Side-chain changes in a minibinder modelled against a gammaproteobacterial dehydrogenase

Target, a dehydrogenase from Gammaproteobacteria (possibly one domain of it): MQAYNPRHHTLILLKDFEKTVKQGIPFNQEPLGEDEASFLDQLQRIVAGLEDNQSDVQFEGQTWLSRLFRNYPTIAPIMPREVLWYFGGEALHFMPDEEIEKFQKLEELVAEGHDYLETKIAIFNKKDDNTTEH

Starting binder, 72 residues: SEKQKKILFKFIKEKKPELSDLKAKVIVKHVMNNFGELKKREHSTEKLRAAVAAFFSGNLEAFRRVKALLAQ

Computed backbone of the complex, before any changes:
């Protein structure tokens, strides 16, 4: 079984993000600043909520992503774009419309039974070109 | 319902006028997913406005309060 699980995929990506940011400034400092501790606490709650499939986690995730982009803009590029798409809401502010269209198409095709990884590669590597809409 | 989606779209654009129509349409889906009761039955315009306001509030207590309101 190789069914794509967006919740599980997002969980893995967030755990990797936490590990990465703890290796650098400002999250590697001792003592950790109040804002930095609060930021990591919120991330840990989101991770726990994803593990437990809590219904509130999607709301908290979009809020946390907005905090990442506003308060830590030099770190924000490390966050995989799939995570922004997963939580959505205010996180979409940080995604251009072209990228959103690609994720919408990916989601539609996967819902029809297409393979996630294969479809994502095809959509995100698509060159433009040929359109019937001129 | 499509009527509720149109009302949500309107309130989302009022709350965040800088959003493109594409983003606002996607956010309608996110609001409905976060407030599952919106998929189950029709709600008053007042409740739809409250849902949009809570969604953008950044306040988990406000979000949970509206969730409970929609469930009754």

The site is largely helical. On the target, helix 2 of the binder lies along W85, G88, G89, L92, D97, I100 and E101, while helices 4 and 5 cover S55, D56, F59, Q62 and E90. All structures and binding outcomes here are computer predictions, not measurements. Each step mutates the parent sequence, meaning the best design so far, and is compared with it.

In step 1, the variant with A to L at position 54 is predicted to bind far worse than the parent sequence. This helix 4 alanine only grazes target F59, and with leucine the complex cannot be modelled with confidence. There may be too little room for a larger side chain.

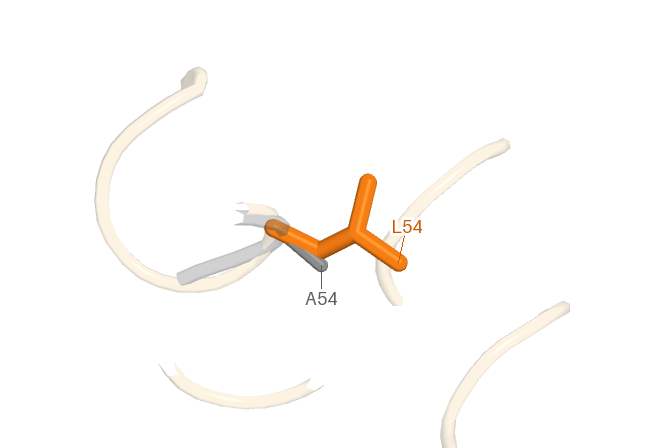
A to L at binder position 54, with no target residue near enough to draw; close-ups show the old side chain gray, the new one orange and target residues blue. The close-ups each come from a single predicted structure, whose polar contacts are dashed; the discussion ignores those that don't recur across predictions.

Step 2, L to M at position 22, weakens the predicted interaction. The helix 2 leucine rests against target D97, I100 and E101, whereas the methionine variant has no reliable placement. Both are hydrophobic, so the branched shape of leucine may matter.

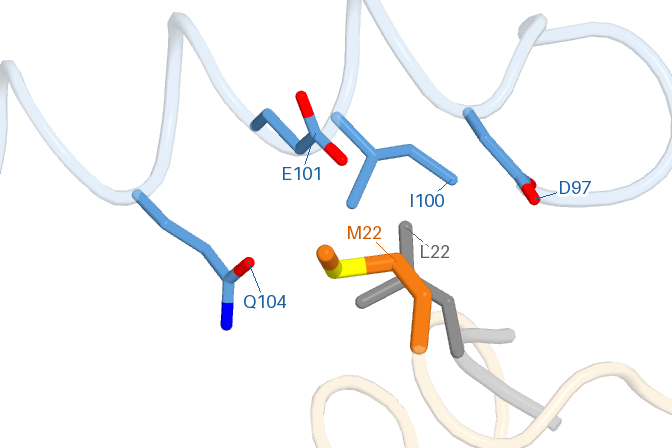
L to M at position 22, with target D97, I100, E101 and Q104.

Where step 3 changes A to K at position 71, predicted affinity climbs. Neither residue makes a lasting target contact from the end of helix 5, so the contacts do not explain the gain. This variant becomes the parent sequence.

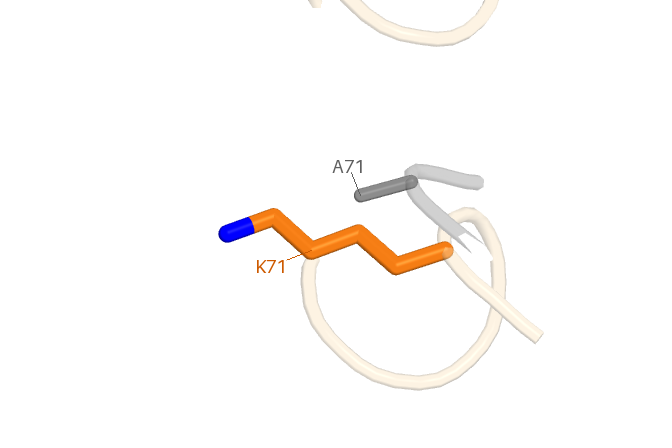
A to K at position 71, with no target residue near enough to draw.

The step 4 binder, with L to V at position 60, is expected to fall far short of the parent sequence. Leucine reaches from helix 5 to target D56, F59 and E60, and no dependable complex emerges with valine. The shorter side chain probably cannot cover this patch.

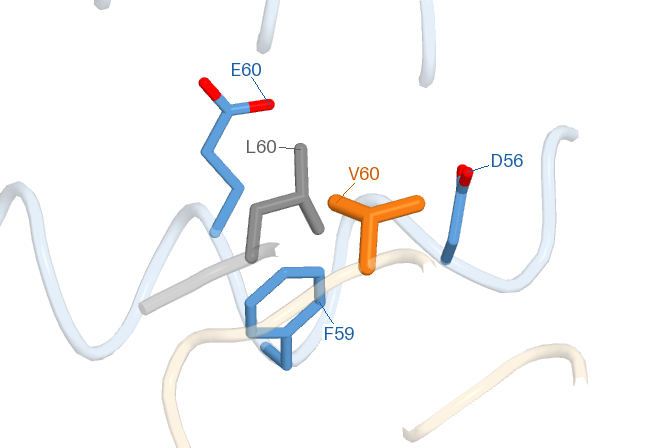
L to V at position 60, with target D56, F59 and E60.

With K to E at position 3 and H to N at position 30 introduced in step 5, computed affinity rises. Position 3, in helix 1, has no stable target contact in either form. In helix 2, asparagine keeps the histidine's contact with target G88 and its hydrogen bond to the G89 backbone, but gives up L92. A compact polar group may suit this exposed backbone, although neither mutation can be credited separately. Both enter the parent sequence.

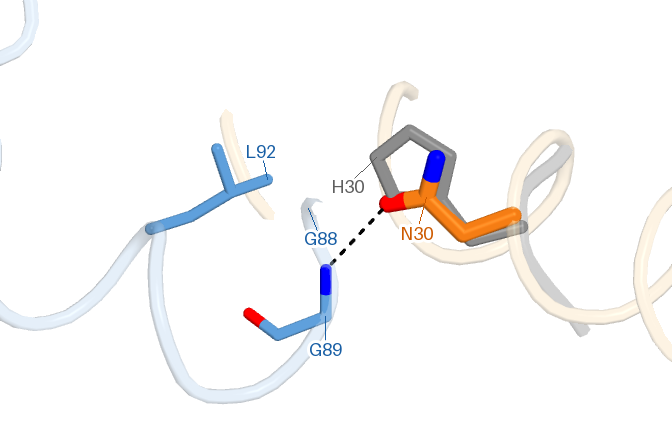
H to N at position 30, with target G88, G89 and L92.

In step 6, the variant with I to S at position 27 and F to L at position 55 underperforms the parent sequence in predicted binding. In helix 2, isoleucine lies against target G89 and L92, while serine only brushes L92. In helix 4, leucine keeps the backbone hydrogen bond to target Q62 but loses the ring's packing against Q62 and G89. A new salt bridge from binder K29 to target E107 evidently does not compensate.

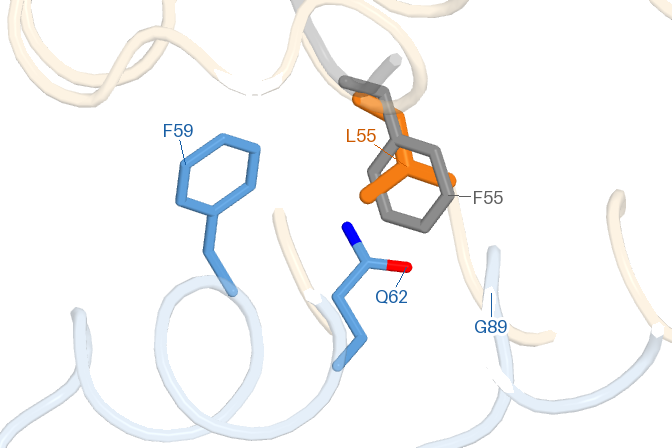
F to L at position 55, with target F59, Q62 and G89.

Step 7, I to M at position 27 with F to V at position 55, greatly weakens the modelled interaction. Methionine retains target G89 but not L92. Valine scarcely reaches target F59 and Q62 and lacks the backbone hydrogen bond, and binder L60 leaves target D56. Looser packing at either mutated position could contribute.

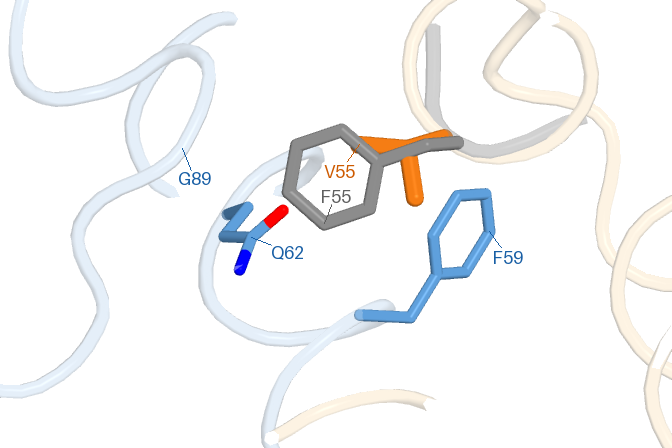
F to V at position 55, with target F59, Q62 and G89.

Where step 8 changes K to R at position 16 and G to I at position 58, predicted affinity drops sharply. Both positions lie in loops. Arginine preserves the salt bridge to target E90, and isoleucine presses on target T63, which glycine only skims. The bridge from binder K29 to target E107 appears, but binder I27, F56 and L60 lose target G89, E90 and E60, respectively. Replacing a flexible glycine may distort the loop, though the two mutations are not separated.

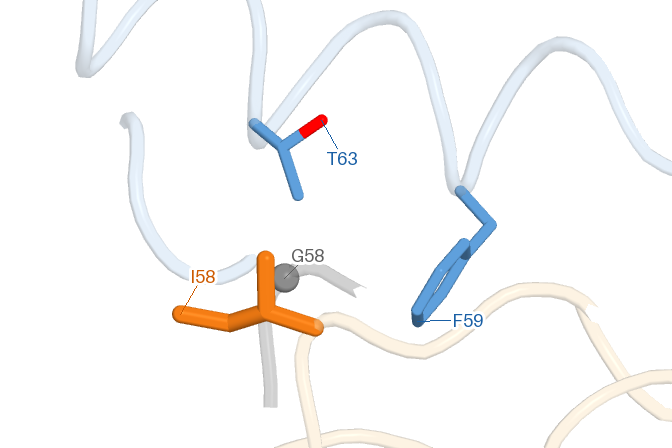
G to I at position 58, with target F59 and T63.

The step 9 binder, with L to F at position 69, roughly matches the parent sequence in predicted binding. This helix 5 position makes no persistent target contact with either side chain, consistent with its tolerance of a ring. The mutation is not kept.

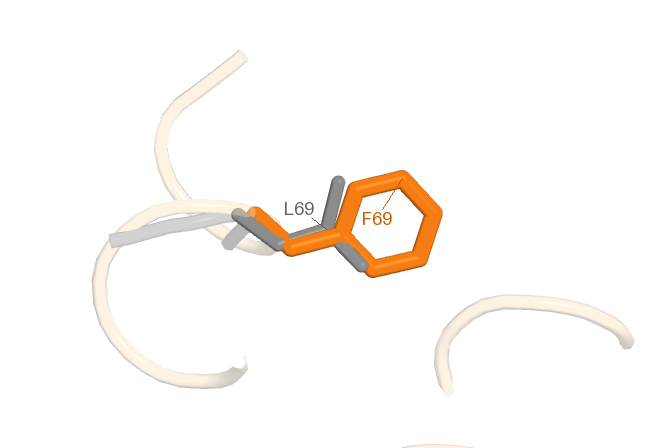
L to F at position 69, with no target residue near enough to draw.

With K to R at position 16 and N to L at position 30 introduced in step 10, computed affinity falls steeply. The model no longer settles on a complex, so the contacts of lysine with target E90 and of asparagine with target G88 and G89 cannot be followed. Leucine's side chain cannot hydrogen bond, which may be costly, but arginine at 16 has now appeared in two large losses.

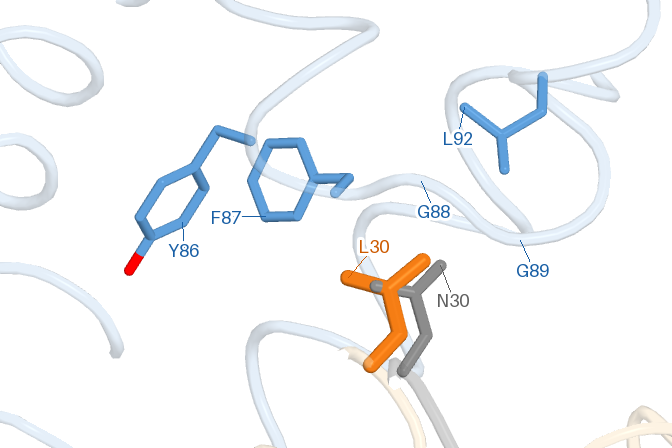
N to L at position 30, with target Y86, F87, G88, G89 and L92.

In step 11, the variant with N to R at position 30 is predicted to bind less well than the parent sequence. Arginine hydrogen bonds to the backbone of target W85 in place of G89 and leaves G88, while binder I27 also loses target G89. The long side chain seems to overshoot the spot that asparagine fits.

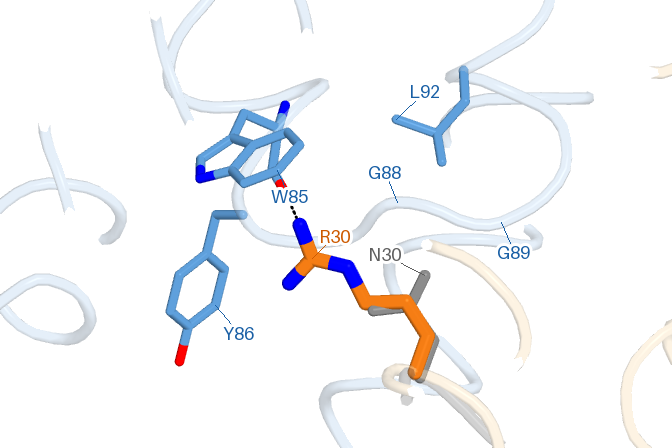
N to R at position 30, with target W85, Y86, G88, G89 and L92.

Step 12, F to D at position 63, severely weakens the predicted interaction. The helix 5 ring covers target D56 and F59, whereas aspartate puts a negative charge beside D56, probably adding repulsion to the lost packing. Binder N34 loses its hydrogen bond to the target F59 backbone, and binder F55 and F56 stop packing against target Q62 and E90. Binder K29 again pairs with target E107.

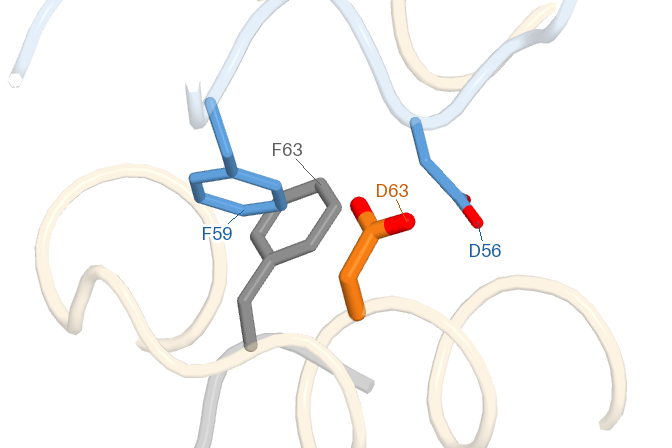
F to D at position 63, with target D56 and F59.

Where step 13 changes I to S at position 27 alone, predicted affinity is essentially preserved. Serine gives up target G89 and only brushes L92, a loss perhaps offset by the returning bridge from binder K29 to target E107. This points to the mutation at position 55 as the likely liability in step 6. The parent sequence keeps isoleucine.

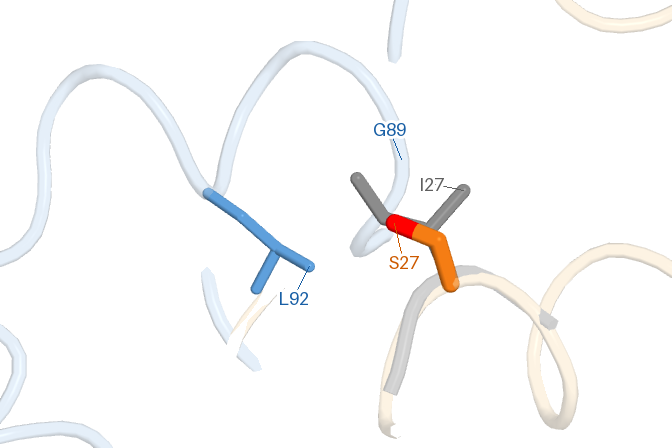
I to S at position 27, with target G89 and L92.

The step 14 binder, with I to A at position 27 and K to E at position 67, is expected to underperform the parent sequence. Like serine, alanine hardly meets target L92. In helix 5, glutamate keeps the hydrogen bond to target S55 but forfeits lysine's salt bridge with D56. Binder R64 also stops packing against target D56, while binder E18 and L19 gain contacts with target H93. Since position 27 tolerates serine, the charge reversal is the likelier cause.

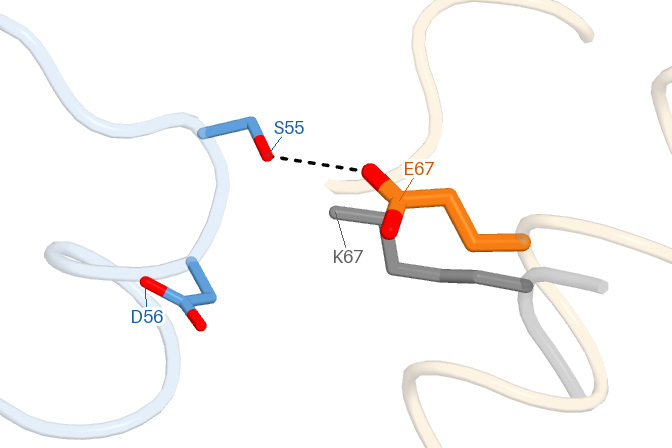
K to E at position 67, with target S55 and D56.

With F to I at position 55 introduced in step 15, computed affinity falls. Isoleucine makes only glancing contact with target F59, Q62 and E90, losing the ring's packing and the backbone hydrogen bond to Q62. Binder K23 loses its salt bridge to target D97, and binder L60 leaves target E60. Together with steps 6 and 7, this suggests that smaller aliphatic groups cannot fill the ring's space.

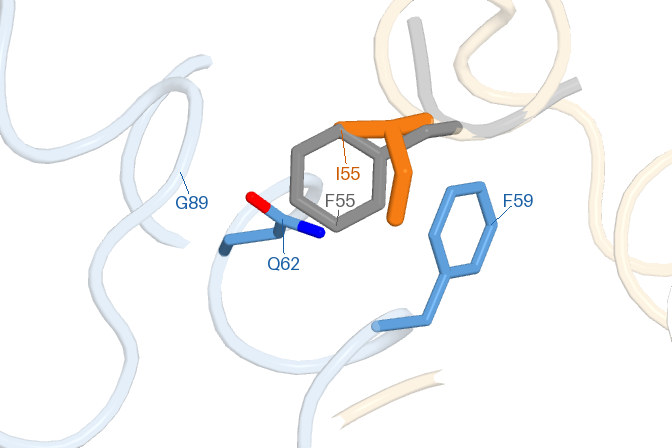
F to I at position 55, with target F59, Q62 and G89.

In step 16, the variant with L to F at position 22 and F to L at position 56 trails the parent sequence by a wide margin in predicted binding. The original leucine meets target D97, I100 and E101, and the helix 4 ring meets target E90, but the variant cannot be positioned reliably. Added bulk at 22, reduced bulk at 56, or both could be responsible.

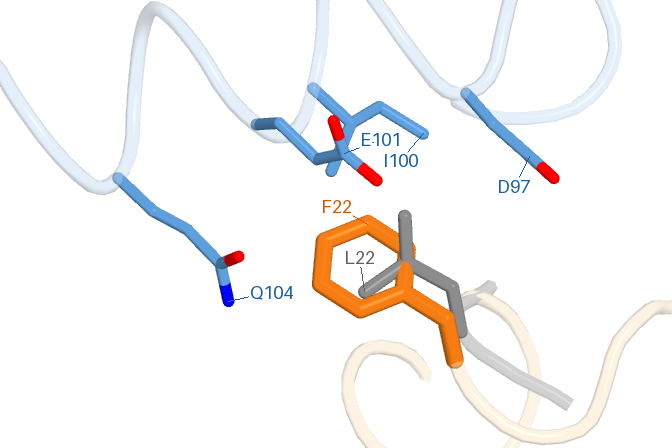
L to F at position 22, with target D97, I100, E101 and Q104.

Step 17, S to P at position 1, strengthens the predicted interaction. Neither form of this terminal residue holds a target contact, so the interface offers no explanation. Proline joins the parent sequence.

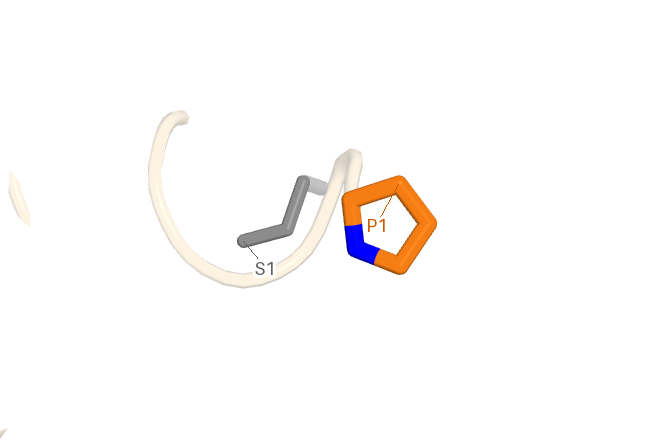
S to P at position 1, with no target residue near enough to draw.

Where step 18 changes V to L at position 26, modelled affinity stays about level. Both side chains sit against target W85 and L92 from helix 2, although binder I27 loses target L92 in the variant. This hydrophobic patch appears to accept either size, and valine is retained.

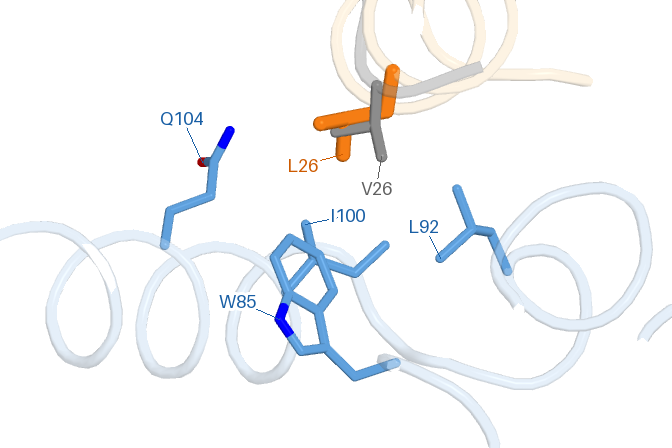
V to L at position 26, with target W85, L92, I100 and Q104.

The step 19 binder, with A to V at position 51, is predicted to bind about as well as the parent sequence. Neither residue engages the target steadily from helix 4. The backbone hydrogen bond from binder F55 to target Q62 disappears at no evident cost, and the mutation is not kept.

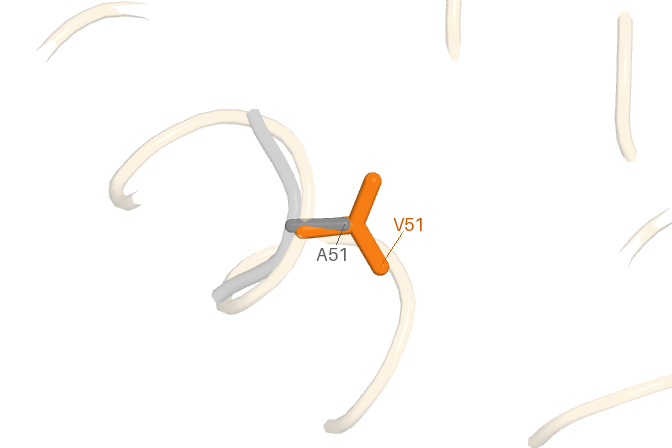
A to V at position 51, with no target residue near enough to draw.

The best design overall is that of step 17: PEEQKKILFKFIKEKKPELSDLKAKVIVKNVMNNFGELKKREHSTEKLRAAVAAFFSGNLEAFRRVKALLKQ

It carries S to P at position 1, K to E at position 3, H to N at position 30 and A to K at position 71. Its complex is modelled with confidence, and it is predicted to bind far better than the starting binder. Of the four mutated positions, only 30 makes steady contact with the target.

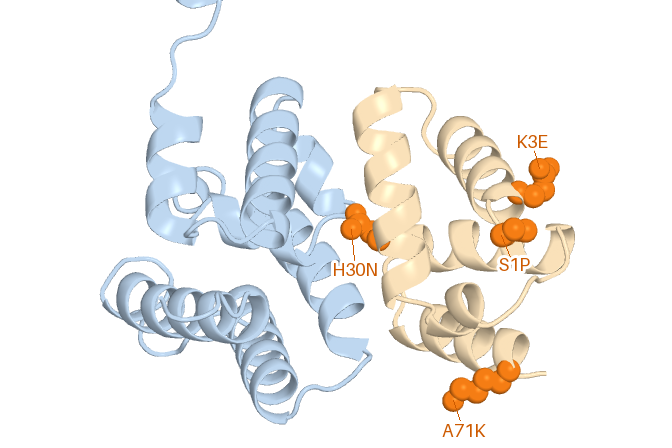
The whole final complex, with the target pale blue, the binder pale orange and side chains that differ from the start as orange spheres.

Against this target, the predictions favor closely fitted hydrophobic side chains: leucine at binder position 22 against target I100, phenylalanine at 55 against target Q62 and G89, and leucine at 60 and phenylalanine at 63 over target D56 and F59. Position 26 accepts valine or leucine against target W85 and L92, and position 27 tolerates serine. At position 30, a compact polar residue that can hydrogen bond to the target G89 backbone appears to suit best. Binder K23 pairs with target D97, and binder R64 and K67 with target D56, which argues for keeping these positive charges.

The predictions disfavor acidic residues near target D56, smaller side chains at binder positions 55 and 60, leucine at 54, methionine at 22 and arginine at 30. Arginine at 16, leucine at 30 or 56, isoleucine at 58 and phenylalanine at 22 also warrant caution, although each is seen only alongside another mutation.